# A nanobody on the helical face of a RelE/ParE toxin

The surface covered by our nanobody was mostly helical: a cluster of small alanines, with an isoleucine on one side and histidine-bearing loops nearby. It belonged to a RelE/ParE family toxin of a type II toxin-antitoxin system from Streptomycetaceae. Every structure and binding effect here was predicted by computer rather than measured.

Here was the target: MSRYRITYAPPADATLAKMTGAEIFRAAVAATIGTDPYGHGSTPVRGDRDRREATVHQAFLRYVISPSVLTVTVVRLITID

And here was the starting nanobody: QLQLVESGGGLVQAGGSLRLSCTASGRTILMGWFRQGPGKEREFVALIVVGTGETYYADSVKGRFTISRDNAKNTLYLQMNSLKSEDTAVYYCAALTPANIKPPAGFYWGKGTRVTVSS

Backbone model:
């Protein structure tokens, strides 16, 4: 079972810092994207398998998967609401 | 259709301990506890990522409450120590399933179990 480390790059980290319920959101991302970053309804961006978009816990995420180091980098985070 | 059943609530004196349990009817990926005190909105207490065991706590309960899970029994626990009157609330089990990436609200909820901390 692979677990991916989740990091938040600018500007997504700033968006997360302002988010109400940020710990709940971080937990939800870890439970979904962190356990299967290619699954959970995510879609590739312009055919790049390792650059994906998904909606988790009422936020839109764009993220990059680095499978050789088991890391997901969230590069864009837009709250929906 | 996920069902969550809480148990273990009751009346306890301040400084005492209580353990809540929640059994899930199906597979989950994230489980946790929320609570709603008298006249207050529901607030986050603790979450655990299923499979990895990573835990998250509200600042108000850190060091006093411990969330854990028994995978074999599909049962979530909340060990509550050093209880205060402020901990008086209905405690709700909450969970996400593998199939549900598109909320509306994200969580399935139990019916709740009441905890009353007396002075």
């Amino acid at each position: 079972m692979s677990r991916y480390r989740i990091t938040y790059a600018p500007p997504a980290d700033a968006t997360l810092a302002k988010m109400t319920g940020a710990e709940i959101f971080r937990a939800a991302v870890a439970a979904t994207i962190g356990t299967d970053p290619y699954g959970h309804g995510s879609t590739p961006v312009r055919g790049d398998r390792d650059r994906r978009e998904a909606t988790v816990h009422q936020a839109f995420l764009r993220y990059v998967i680095s499978p050789s180091v088991l890391t997901v980098t969230v590069v864009r985070l837009i709250t929906i609401d | 259709q996920l069902q969550l059943v809480e148990s273990g609530g009751g009346l306890v004196q301040a400084g005492g301990s209580l353990r809540l349990s929640c059994t899930a009817s199906g597979r989950t990926i994230l489980m946790g506890w929320f609570r709603q005190g008298p006249g207050k909105e529901r607030e986050f207490v603790a979450l655990i990522v299923v499979g990895t065991g990573e835990t998250y706590y509200a600042d108000s309960v850190k060091g006093r409450f411990t969330i854990s899970r028994d995978n074999a029994k599909n049962t979530l626990y909340l060990q509550m120590n050093s209880l205060k009157s402020e901990d008086t609330a209905v405690y709700y089990c909450a969970a996400l399933t593998p199939a549900n990436i598109k909320p509306p609200a994200g969580f399935y909820w139990g019916k709740g179990t009441r905890v009353t901390v007396s002075s």

Numbering ran sequentially along each chain, without an antibody scheme, and all mutations were in the binder.

## 1. Positions 49, 56 and 96

We began with p.Val49Ile, p.Tyr56Phe and p.Leu96Trp, together expected to reduce affinity sharply relative to the start. Val49 had rested on target Ala30 and Ala31, Tyr56 had covered target Arg26 and Ala27, and Leu96 had grazed target Ala28. The mutant could not be placed reliably, and no single mutation could be blamed.

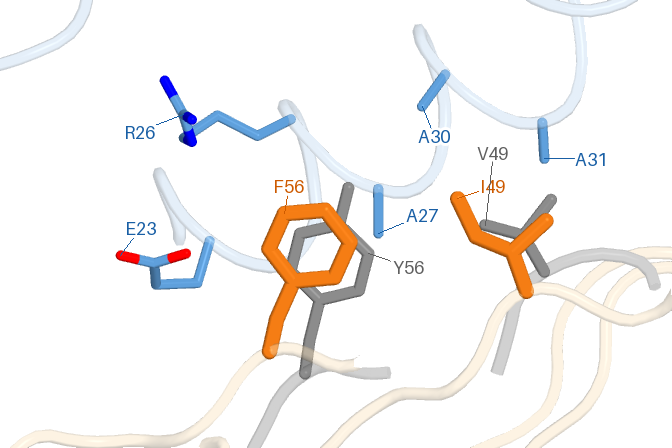
Mutations p.Tyr56Phe and p.Val49Ile, with old side chains gray, new ones orange, and target Glu23, Arg26, Ala27, Ala30 and Ala31 blue. Each close-up shows one of several predicted models, with close polar atoms joined by dashes; only those that persist from model to model count as bonds in the text.

## 2. Position 104

With p.Pro104Thr, predicted affinity stayed about the same. Neither side chain made a lasting contact with the target, and the loop apparently managed without proline's rigidity. We kept the starting design.

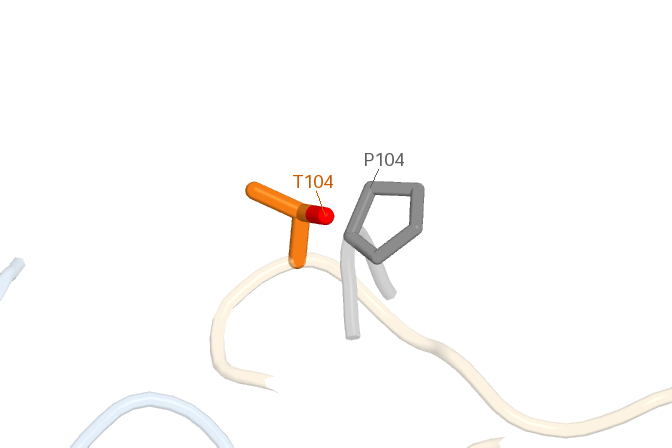
Mutation p.Pro104Thr, with no target residue close enough to draw.

## 3. Positions 52, 103 and 105

Combining p.Thr52Ser, p.Pro103Ala and p.Ala105Thr was expected to leave affinity essentially unchanged. Position 52 lost its contact with target Arg3, position 103 traded target Gln58 for a brush with His57, and position 105 stayed uninvolved. The lost contacts seemed dispensable in this setting.

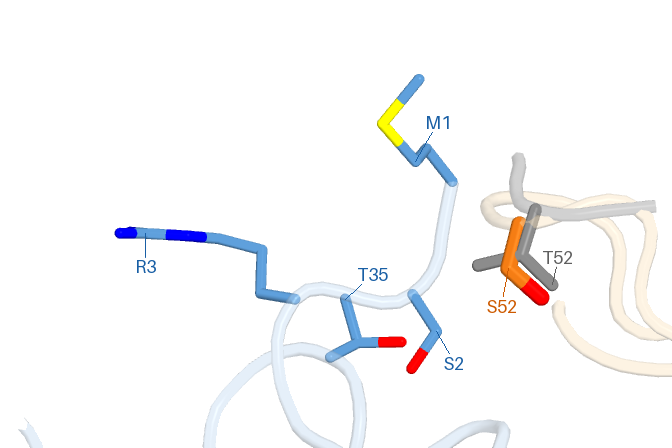
Mutation p.Thr52Ser beside target Met1, Ser2, Arg3 and Thr35.

## 4. Position 101

Next came p.Ile101Val, again with no clear change in predicted affinity. Both branched side chains leaned on target His40, so isoleucine's extra carbon probably added little.

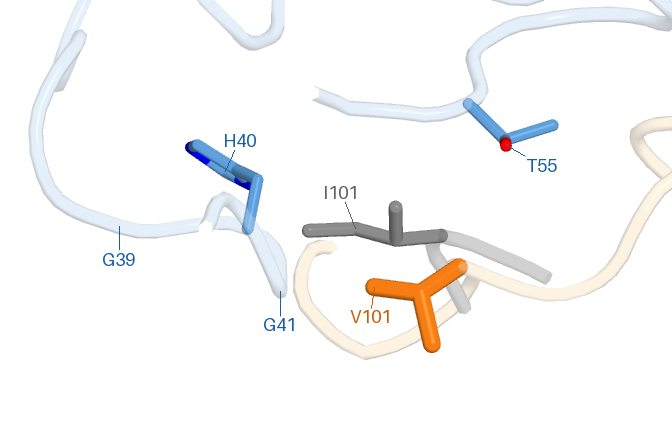
Mutation p.Ile101Val near target Gly39, His40, Gly41 and Thr55.

## 5. Position 96

On its own, p.Leu96Phe was expected to reduce affinity greatly. Leucine had only skimmed target Ala28, yet phenylalanine left the binder without a dependable placement. Perhaps the ring fitted poorly in leucine's space.

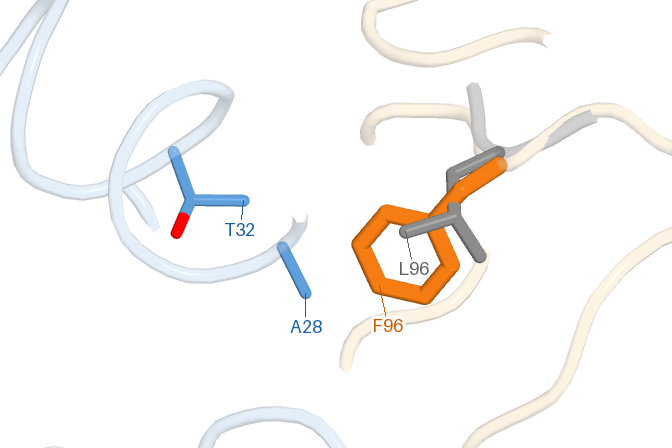
Mutation p.Leu96Phe, overlaid on the earlier pose, near target Ala28 and Thr32.

## 6. Positions 51 and 101

The pair p.Gly51Ala and p.Ile101Phe was expected to enhance affinity, and this mutant became the best design so far. The faint contact at position 51 moved from target Met1 to Thr35. Phe101 kept target His40 and added Thr32, plausibly because a broad ring could span loop and helix, although either mutation might have supplied the gain.

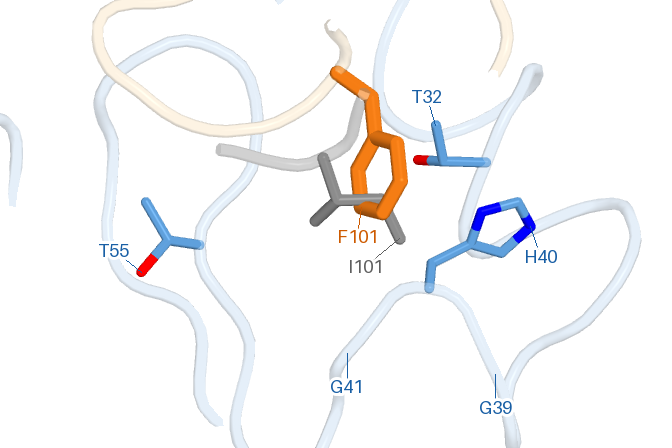
Mutation p.Ile101Phe among target Thr32, Gly39, His40, Gly41 and Thr55.

## 7. Positions 51 and 101

On that new background, p.Ala51Pro and p.Phe101Ile lowered predicted affinity. Yet proline sat against target Met1 and Thr35, where alanine had merely grazed Thr35, and isoleucine kept both of the ring's partners, target Thr32 and His40. The contacts did not explain the loss.

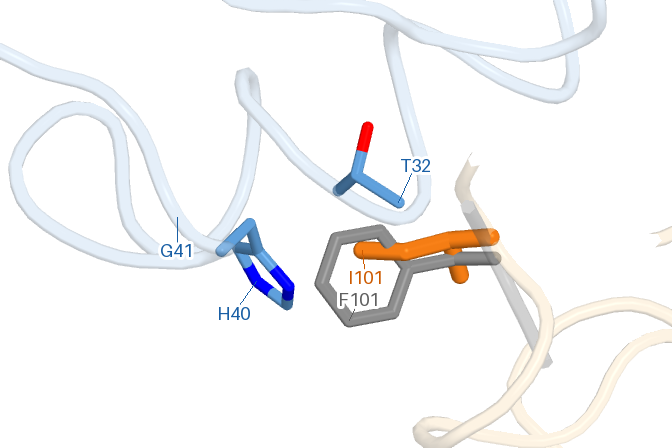
Mutation p.Phe101Ile beside target Thr32, His40 and Gly41.

## 8. Positions 30, 52 and 56

Together, p.Leu30Tyr, p.Thr52Tyr and p.Tyr56Phe were expected to reduce affinity severely. Leu30 had covered target Ala27, Ala28 and Ala31, while Thr52 had met target Arg3 and Tyr56 had lain along the helix. No convincing complex emerged. Crowding was one possibility, since two side chains had grown considerably.

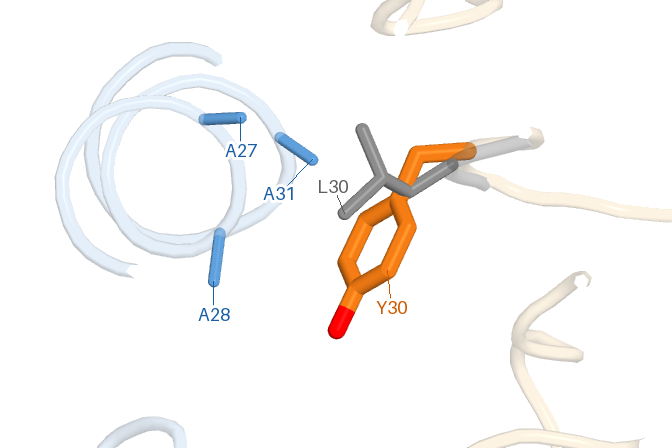
Mutation p.Leu30Tyr, overlaid on the earlier pose, with target Ala27, Ala28 and Ala31.

## 9. Positions 56, 103 and 104

For p.Tyr56Arg, p.Pro103Ile and p.Pro104Ala, the prediction was much weaker binding. Tyr56 had lain on target Arg26 and Ala27, Pro103 had by now shifted to target Thr55, and Pro104 had lacked a steady partner. Arginine might have been repelled by target Arg26, but with three mutations and an uncertain pose, that remained a guess.

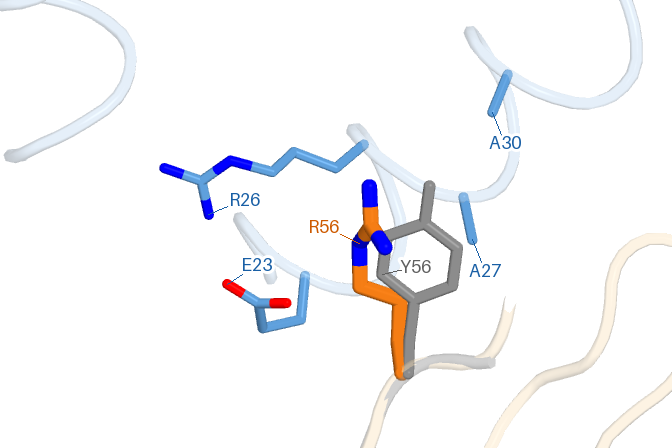
Mutation p.Tyr56Arg, overlaid on the earlier pose, near target Glu23, Arg26, Ala27 and Ala30.

## 10. Position 30

The single mutation p.Leu30Phe was expected to reduce affinity steeply. Leucine's fit over target Ala27, Ala28 and Ala31 gave way to an unreliable pose. Alanines let a partner approach a helix closely, which probably left little room for a rigid ring.

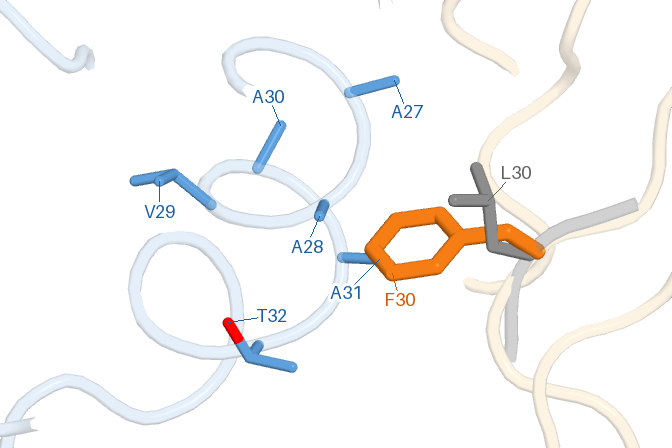
Mutation p.Leu30Phe, overlaid on the earlier pose, along target Ala27 through Thr32.

## 11. Positions 52 and 54

With p.Thr52Gln and p.Glu54Met, expected affinity fell a long way. Thr52 had rested on target Arg3, and Glu54 had lightly touched target Arg3 and Ala30. The new contacts were uncertain. Losing a negative charge near arginine could have mattered, as could the longer side chain at 52.

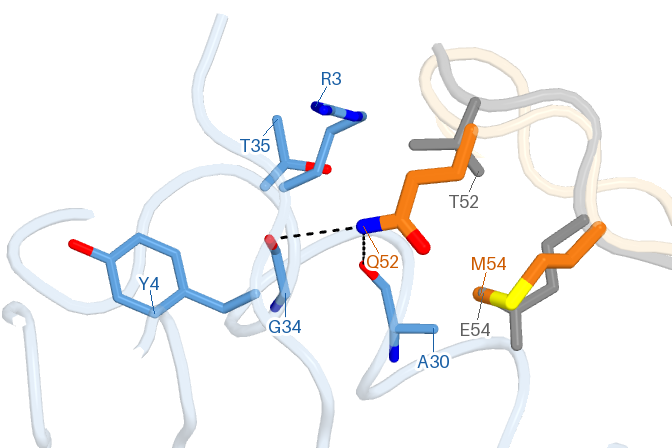
Mutations p.Thr52Gln and p.Glu54Met near target Arg3, Tyr4, Ala30, Gly34 and Thr35.

## 12. Position 47

In the framework, p.Leu47Phe was expected to reduce affinity markedly. Leu47 had nestled against target Ile24 and Ala27, whereas the mutant found no trustworthy position. Binder Phe34, Phe44 and Phe107 already surrounded that isoleucine, so another ring may have overfilled the site.

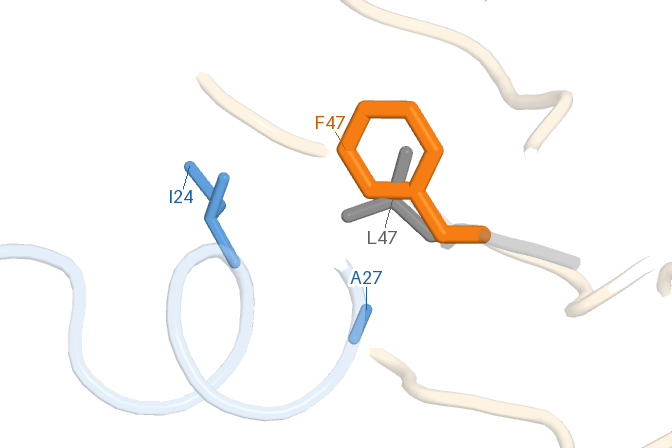
Mutation p.Leu47Phe beside target Ile24 and Ala27.

## 13. Position 29

Then came p.Ile29Tyr, which was expected to reduce affinity. Isoleucine had just reached target Ala31 and Thr32, while tyrosine pressed on target Thr32 and His40. Fuller contact did not help, possibly because it competed with binder Phe101 for the same patch.

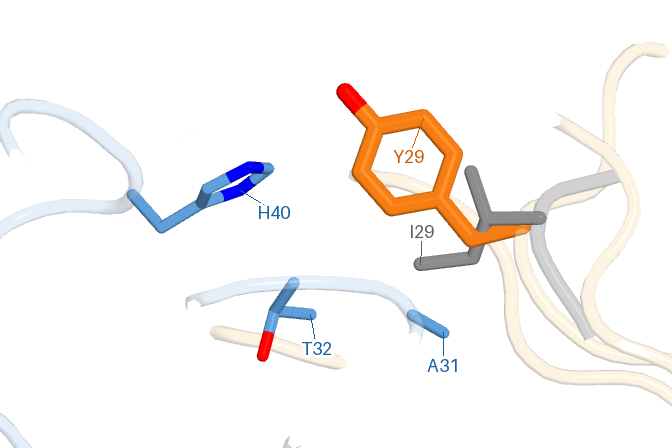
Mutation p.Ile29Tyr near target Ala31, Thr32 and His40.

## 14. Positions 51, 101 and 103

The trio p.Ala51Val, p.Phe101Ser and p.Pro103His was expected to enhance affinity, and all three were carried into the best design so far. Valine turned alanine's light touch on target Thr35 into packing against both Met1 and Thr35. Position 101 gave up target Thr32 and His40 but formed a backbone-to-backbone hydrogen bond with His57. Position 103 left target Thr55 and brushed His57. This mutant alone could not apportion the credit.

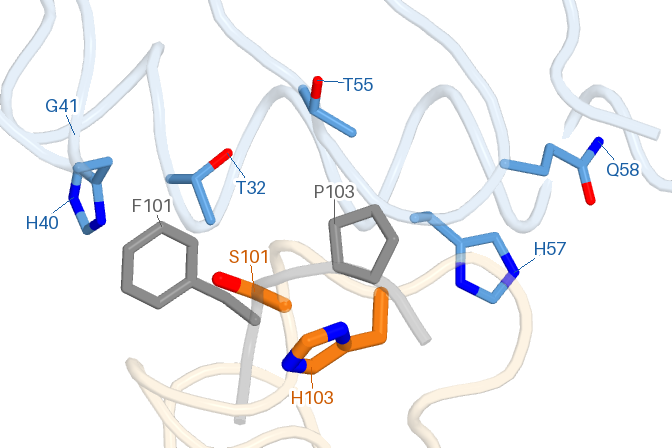
Mutations p.Phe101Ser and p.Pro103His among target Thr32, His40, Thr55, His57 and Gln58.

## 15. Positions 56 and 107

Adding p.Tyr56Met and p.Phe107Trp brought a large drop in predicted affinity. Tyr56 had covered target Arg26 and Ala27, and Phe107 had bridged target Ile24 and His57. The mutant could not be positioned with confidence. Removing one ring or enlarging the other could have spoiled the fit.

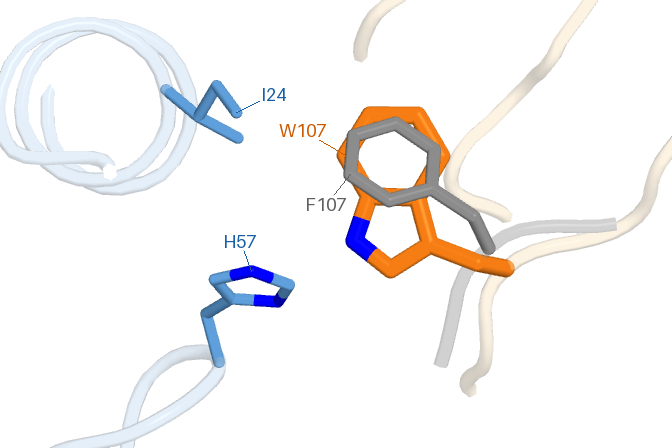
Mutation p.Phe107Trp, overlaid on the earlier pose, with target Ile24 and His57.

## 16. Position 101

By itself, p.Ser101Phe was expected to enhance affinity, making this the best design so far. Phenylalanine retained serine's backbone hydrogen bond to target His57 while settling against Thr32, His40 and Val56. Binder Lys102 also gained contact with target Thr55.

Here the ring's benefit was isolated, and probably came from combining packing with that bond. In hindsight, mutant 14 likely owed its gain to Val51, His103 or both.

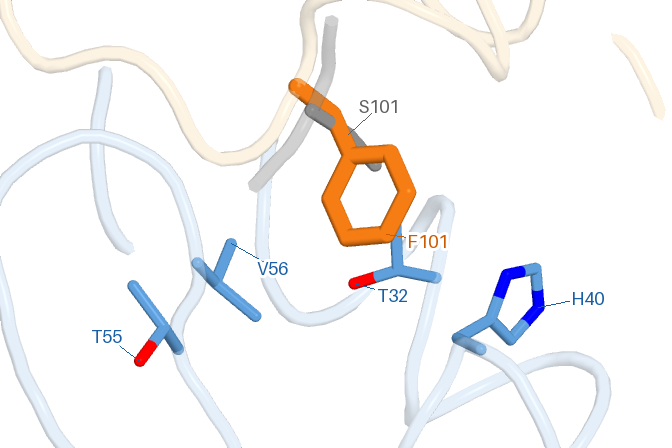
Mutation p.Ser101Phe among target Thr32, His40, Thr55 and Val56.

## 17. Position 96

The mutation p.Leu96Val was expected to reduce affinity drastically, so leucine stayed. Its slight contact with target Ala28 was replaced by an undetermined pose. Since both smaller valine and larger phenylalanine fared badly, crowding alone was no explanation. Leucine's particular shape may instead have supported the binder's own loop.

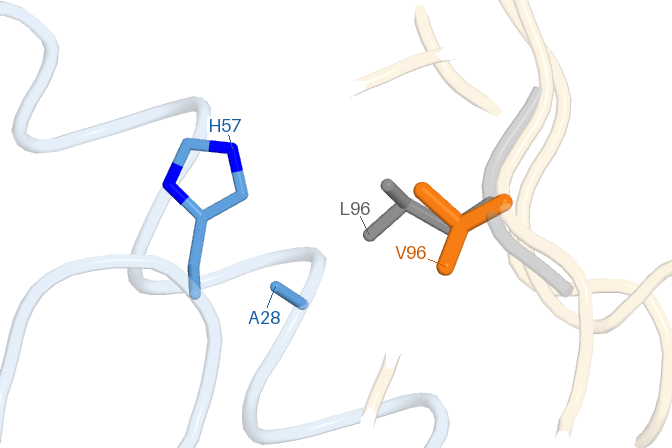
Mutation p.Leu96Val, overlaid on the earlier pose, near target Ala28 and His57.

## What this target wanted

Mutant 16 ranked highest overall, differing from the start by p.Gly51Val, p.Ile101Phe and p.Pro103His. It was expected to bind far better than the start, with moderate confidence in its modelled interface.

Its sequence was: QLQLVESGGGLVQAGGSLRLSCTASGRTILMGWFRQGPGKEREFVALIVVVTGETYYADSVKGRFTISRDNAKNTLYLQMNSLKSEDTAVYYCAALTPANFKHPAGFYWGKGTRVTVSS

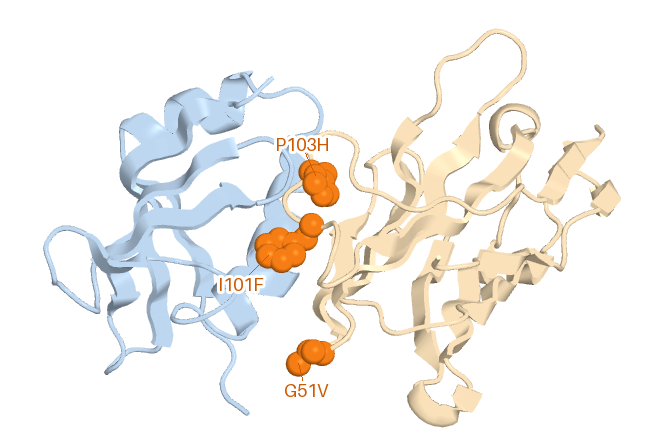
The whole final complex, with the target pale blue, the binder pale orange and side chains differing from the start as orange spheres.

Over the target's alanines, the predictions favored medium-sized aliphatic side chains: binder Leu30, Leu47 and Val49, with Leu96 alongside. Binder Phe34, Phe44 and Phe107 enclosed target Ile24, and binder Tyr56 covered target Arg26 and Ala27. At the edges, the preferred design placed a small hydrophobic valine at 51 and an aromatic ring at 101, with a backbone hydrogen bond to target His57. Binder positions 103 to 105 tolerated several substitutions.

The predictions argued against phenylalanine at binder positions 30, 47 and 96, valine at 96 and tyrosine at 29. Every mutant that replaced Tyr56, Glu54 or Phe107 also fared badly, though always with other mutations present. Overall, they favored preserving the close fit over the helix and adding packing at selected points on its rim.